Side-chain changes in a minibinder against a TIGR03792 family protein

The target is a TIGR03792 family protein from Actinomycetota: MSQVIEMLRFDVARDDRKQWLDVERRVWTGFLRTVPGFLRKETWIDDDDPDAVTVVIWWESLAHWRAVTAEQCAAVDQEMGEWFRPCTMRSWRVERAD

We start from this minibinder: SIKEIIKELARAGLSSPEFKEAIAEEFAESGLTAEEFLELAMEALAEVGLNEDEHLVLVNLAVYYYQRDHGDGDSLAAANQ

Folding the sequences together gives this model.
């Protein structure tokens, strides 16, 4: 089973970033910690683009990632409330870990 | 245009599953990247006054789930469905 990485890119205004990070951790990371196959999450700040926030998530397998339903994700996004921000996603399969 | 279609879908009174499915079909047929499509969708929703609404959540999920499930054969060991 290959691990899968999803990378999410959010536009979050710099003035909102501190609060968004706190809410996002409580809501999304709180949910993800309960999900089978969630391995780890990192949140990246680009010093050259202060409105960009990147979230990287490692999944144990594609099947684990696909087991998270749209209904679950919608409920978590609704819990974000006014702090919801759209994102783009890209994914990778881990071919080799050294 | 893709923007006009999204505006029509947003105004159509569709259920959440119907709206997500229709948006996913438009994304799939668009030839756009997720970034390009989401930018057009945000503009479309703003023009009809729905950009701070559940419609934006549904658009983002439609694109996200389309990519996850039909995704990048090059990037994922996806099962062909």

Nothing here is measured; every structure and every outcome is a computed prediction.

1. Our first mutation is Leu56Met, in the binder's fourth helix, where leucine rests against the target's Phe84 and Pro86. The mutant is predicted to stick far worse than the starting design, our incumbent. No reliable bound arrangement emerges, perhaps because flexible methionine fits these rings less snugly than branched leucine.

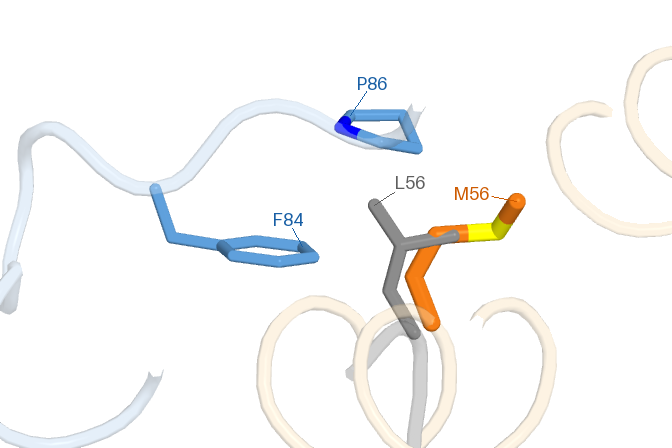
Leu56Met overlaid on the earlier pose, with the old side chain gray, the new one orange, and target Phe84 and Pro86 blue. Here and below, any dashes link polar atoms that lie close in one sampled model; a bond that most other predictions lack is treated as absent in the text.

2. Asn60Arg lies one turn along the helix, where asparagine touches target Phe84 and Pro86 and hydrogen-bonds to the backbone of Cys87. With this mutation, predicted binding weakens sharply. The binder's placement becomes uncertain; arginine is probably too long to reproduce that close backbone bond.

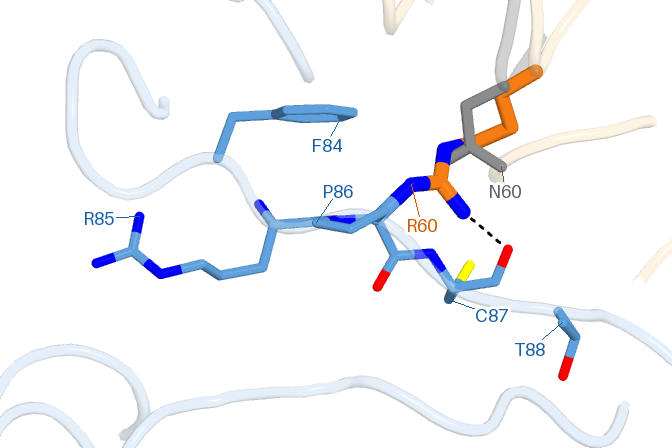
Asn60Arg beside target Phe84, Pro86 and Cys87.

3. Arg68Trp replaces an arginine that lies against target Trp65 and Arg66 and hydrogen-bonds to their backbones and that of Val68. It renders the binder far less potent in the prediction, with no convincing complex. A rigid indole presumably cannot replace arginine's fan of hydrogen-bond donors.

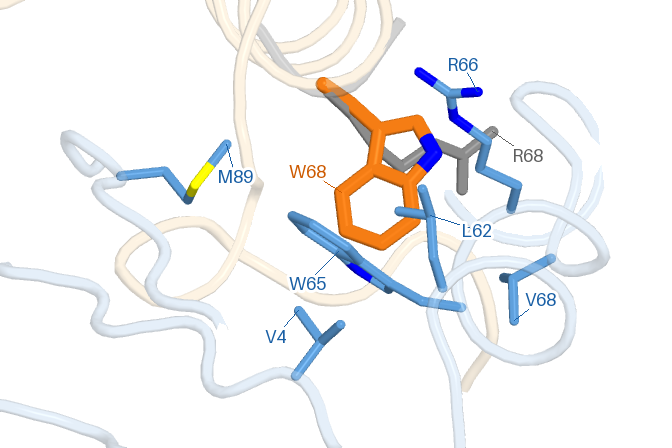
Arg68Trp overlaid on the earlier pose, near target Trp65, Arg66 and Val68.

4. Arg68Thr puts a small polar residue where arginine meets that same target backbone. We expect this mutant to stick far worse than the incumbent. Its contacts cannot be assigned, but threonine likely lacks the reach.

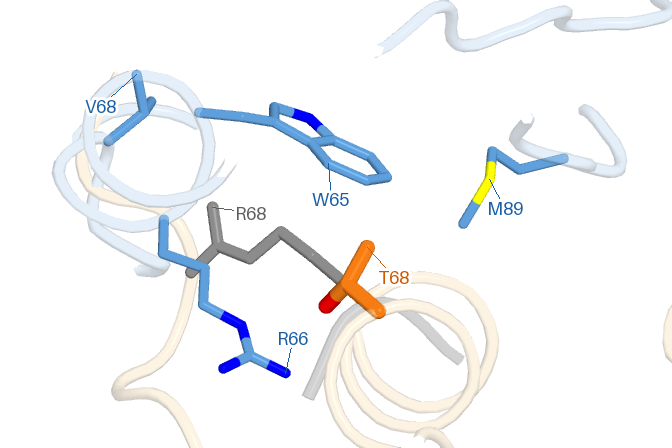
Arg68Thr on the earlier pose, with target Trp65, Arg66 and Val68.

5. Tyr64Asp changes a tyrosine that hydrogen-bonds to target Glu6 and Trp65 and nestles against Glu6, Leu8 and Met89. Once it is applied, modelled binding weakens greatly, leaving no dependable pose. Aspartate removes the ring and would bring negative charge near Glu6, and either could hurt.

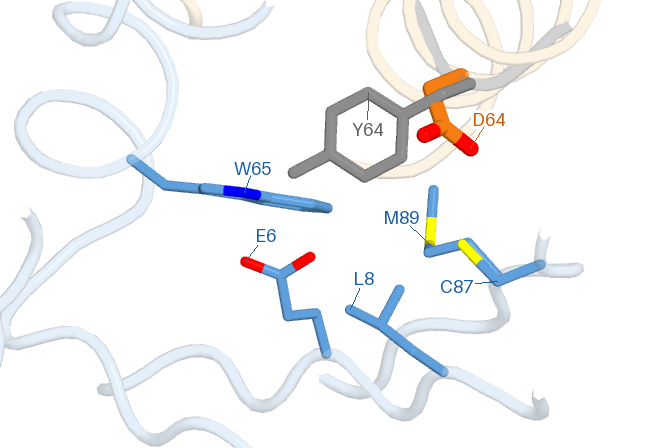
Tyr64Asp on the earlier pose, among target Glu6, Leu8, Trp65 and Met89.

6. Arg68Asn offers an amide in place of the arginine bonded to the backbone of target Trp65, Arg66 and Val68. It leaves the binder with far lower predicted potency and no clear docking position. Asparagine can donate hydrogen bonds, but probably not across this distance.

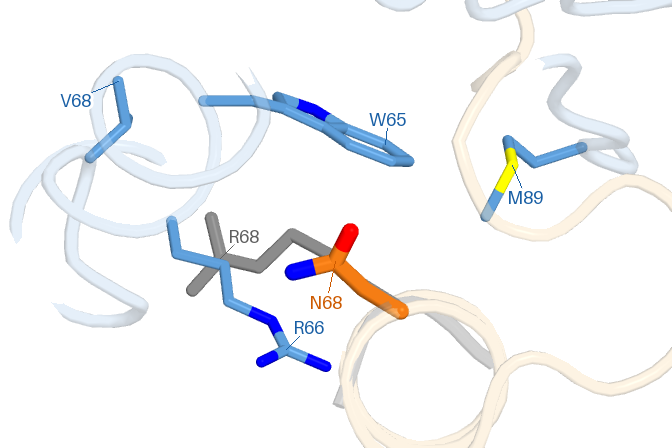
Arg68Asn on the earlier pose, facing target Trp65, Arg66 and Val68.

7. Val57Lys exchanges a valine that touches target Phe84. The binder bearing it is predicted to stick better than the incumbent. Lysine still meets Phe84, while binder Leu56 loses touch with that ring, so the contacts do not explain the gain. Lysine's greater helix preference, or attraction to nearby target Asp77, may contribute. We carry Lys57 forward in the new incumbent.

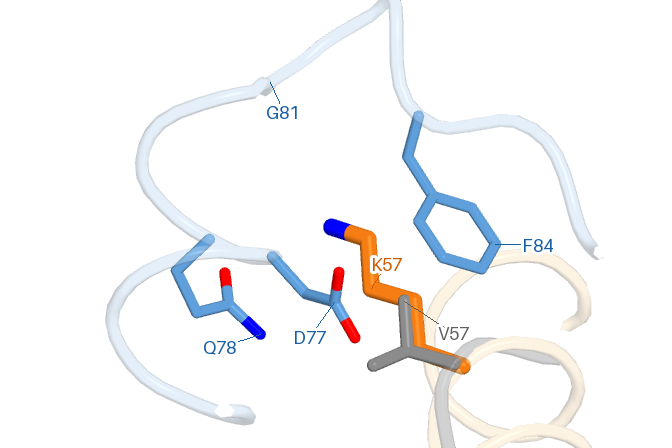
Val57Lys with target Asp77, Gln78, Gly81 and Phe84.

8. Arg68Ala trims the arginine lying against target Trp65 and Arg66 to a methyl group. With this change, the computed hold on the target weakens drastically. No trustworthy pose remains, which suggests that alanine's helix preference cannot make up for arginine's hydrogen bonds and packing.

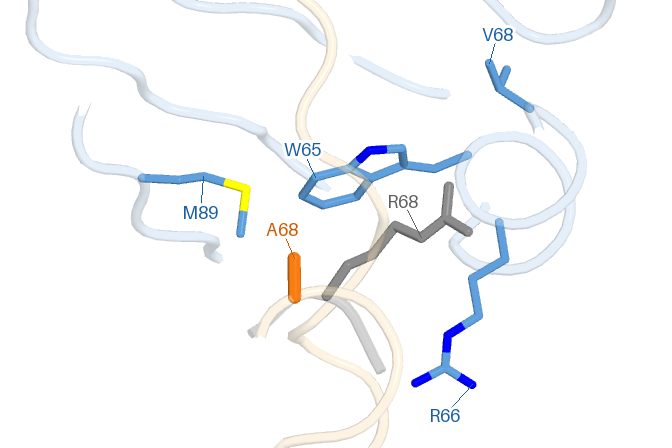
Arg68Ala beside target Trp65, Arg66 and Val68.

9. Asn60Met swaps the amide that bonds to target Cys87, beside Phe84 and Pro86, for a thioether. The mutation renders the modelled binder far less potent, and its placement is unresolved. Methionine's side chain cannot supply that backbone bond, and extra hydrophobicity is apparently no substitute.

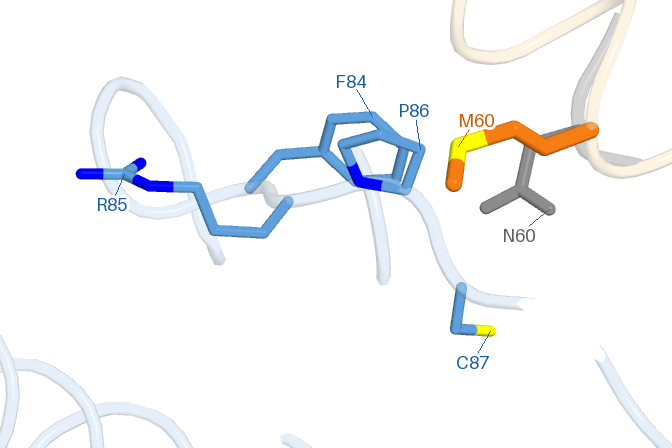
Asn60Met on the earlier pose, near target Phe84, Pro86 and Cys87.

10. Tyr64Met replaces the ring that contacts target Leu8 and Met89 and the hydroxyl that bonds to Glu6 and Trp65. This mutant is expected to stick far worse than the incumbent. It yields no credible complex, so a merely hydrophobic side chain seems insufficient here.

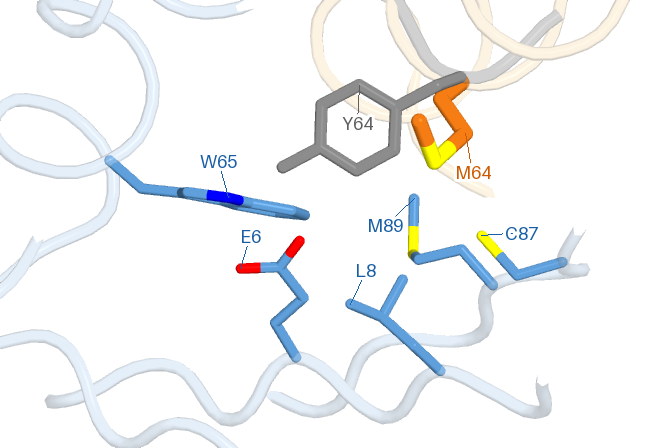
Tyr64Met among target Glu6, Leu8, Trp65 and Met89.

11. Tyr65Glu alters the binder's neighboring tyrosine, which covers target Thr69, Ala70 and Cys73 and hydrogen-bonds to the backbone of Val68, Thr69 and Ala70. When it is applied, predicted binding falls steeply. The bound geometry is uncertain; a carboxylate is probably ill suited to backbone carbonyls and a largely nonpolar patch.

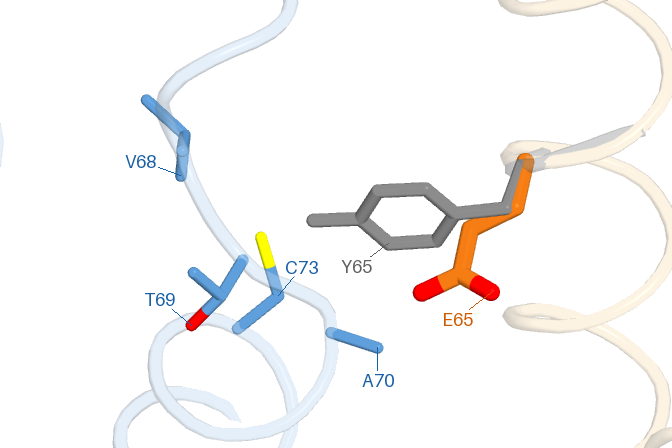
Tyr65Glu on the earlier pose, with target Val68, Thr69, Ala70 and Cys73.

12. Arg68Tyr sets a phenol where arginine grips the backbone of target Trp65, Arg66 and Val68. It makes the binder far less potent by prediction, with no settled pose. Since large, small and polar replacements all fare badly, arginine's combination of reach, donors and charge likely matters.

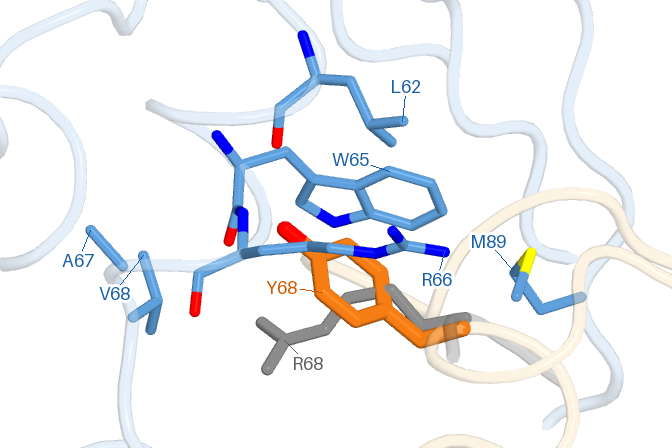
Arg68Tyr on the earlier pose, near target Trp65, Arg66 and Val68.

13. Leu56Phe enlarges a leucine that, in the incumbent, touches only target Pro86. The mutant is predicted to stick about as well as the incumbent. Phenylalanine keeps that contact, while binder Tyr65 loses its bond to the backbone of target Val68. The ring seems tolerated without adding anything, so Leu56 stays.

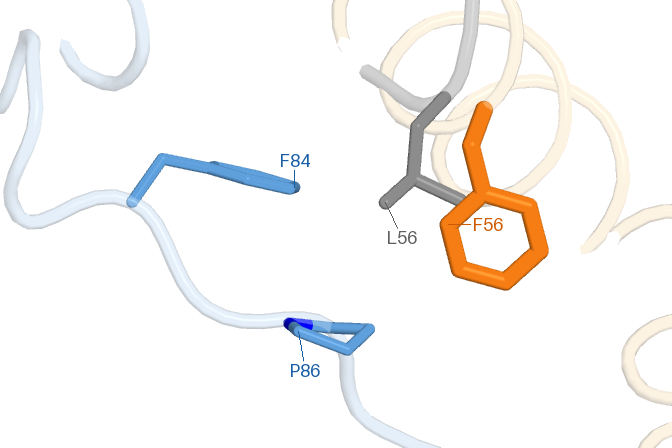
Leu56Phe beside target Phe84 and Pro86.

14. Asn60Leu substitutes a similarly sized nonpolar residue for the asparagine contacting target Phe84, Pro86 and Cys87. With it, the hold on the target is expected to weaken. The binder docks differently, and leucine touches only Phe84, suggesting that the lost Cys87 backbone bond helps position the helix.

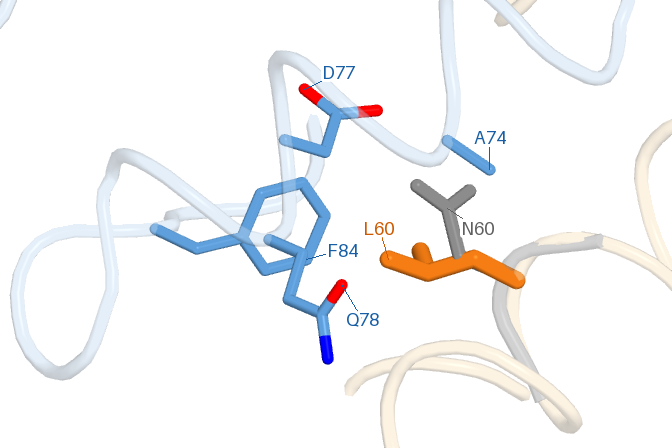
Asn60Leu, with the old binder laid onto the new pose, near target Ala74, Asp77, Gln78 and Phe84.

15. Asn60Arg returns, now alongside Lys57, again replacing the amide bonded to target Cys87. It renders the binder less potent in the prediction. Arginine touches only Pro86, and the binder shifts: its Leu56 leaves target Pro86, its Leu61 leaves Ala74, and its Tyr65 loses the Val68 backbone bond. Accommodating the long side chain apparently disturbs contacts along the helix.

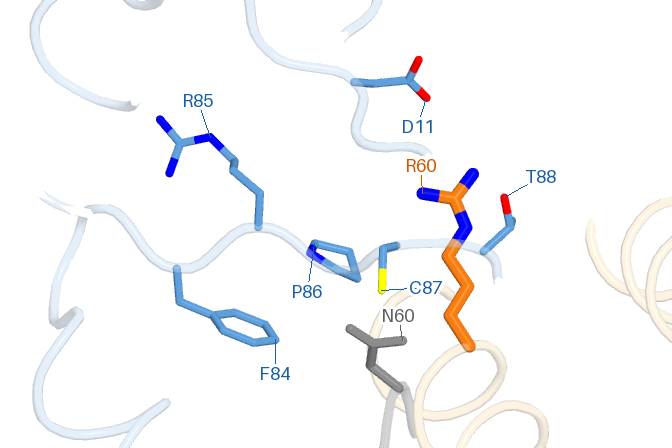
Asn60Arg with target Asp11, Phe84, Pro86 and Cys87.

16. Asp53Leu changes a residue earlier in the fourth helix that has no consistent contact with the target. The binder bearing it is predicted to stick better than the incumbent. Leucine settles against target Glu82 and Phe84, and binder Leu56 regains Phe84. The gain plausibly comes from wider nonpolar coverage and from removing a negative charge near Glu82. Leu53 joins Lys57 in the incumbent.

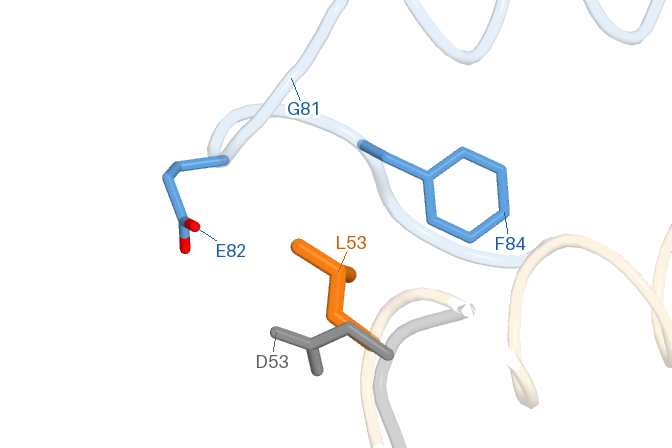
Asp53Leu beside target Gly81, Glu82 and Phe84.

17. Tyr65Phe removes the hydroxyl from a tyrosine that now bonds to the backbone of target Val68 and Thr69 and lies on Thr69, Ala70 and Cys73. When it is applied, predicted binding strengthens. The hydrogen bonds vanish and the binder shifts, but the ring keeps its packing partners. Perhaps those bonds do not repay the cost of taking the hydroxyl out of water. We keep Phe65.

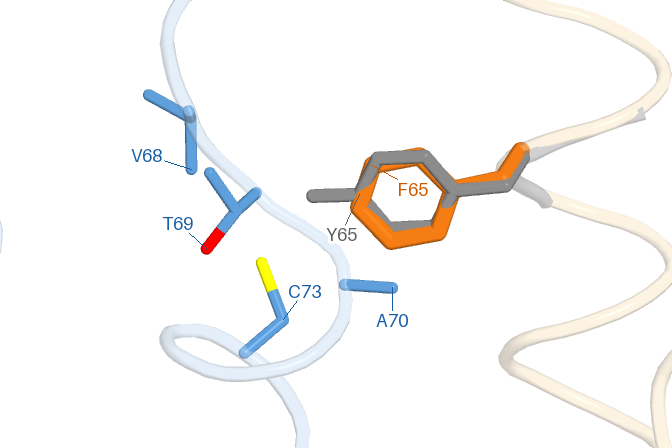
Tyr65Phe with target Val68, Thr69, Ala70 and Cys73.

The best design overall is Asp53Leu+Val57Lys+Tyr65Phe, predicted to bind far better than the start, with a confidently modelled interface.

Its sequence is: SIKEIIKELARAGLSSPEFKEAIAEEFAESGLTAEEFLELAMEALAEVGLNELEHLKLVNLAVYFYQRDHGDGDSLAAANQ

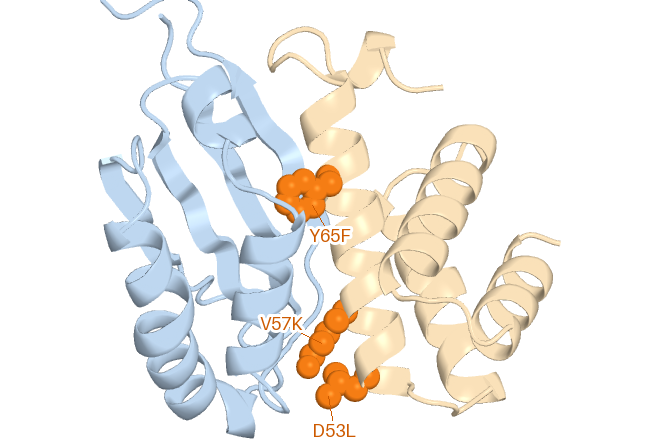
The whole final complex, with the target pale blue, the binder pale orange, and the Asp53Leu+Val57Lys+Tyr65Phe side chains as orange spheres.

So what does this target want? The predictions favor an interface carried by the binder's fourth helix, with specific hydrogen-bonding side chains. Asn60 offers a short amide to the backbone of target Cys87. Tyr64 brings a ring to target Leu8 and Met89 and a hydroxyl to Glu6 and Trp65. Arg68 reaches the backbone of target Trp65, Arg66 and Val68. Every replacement tried at these positions lowers predicted binding.

Around them, the predictions favor nonpolar cover for target Phe84 and Pro86, from leucine at binder position 53 and leucine or phenylalanine at 56. They prefer lysine to valine at 57, which in the final design lies against target Asp77 and Phe84, and a plain aromatic ring at 65, over target Thr69, Ala70 and Cys73. They argue against acidic side chains at binder positions 53, 64 and 65, against methionine at 56, and against trading the hydrogen bonds of Asn60, Tyr64 or Arg68 for hydrophobic bulk.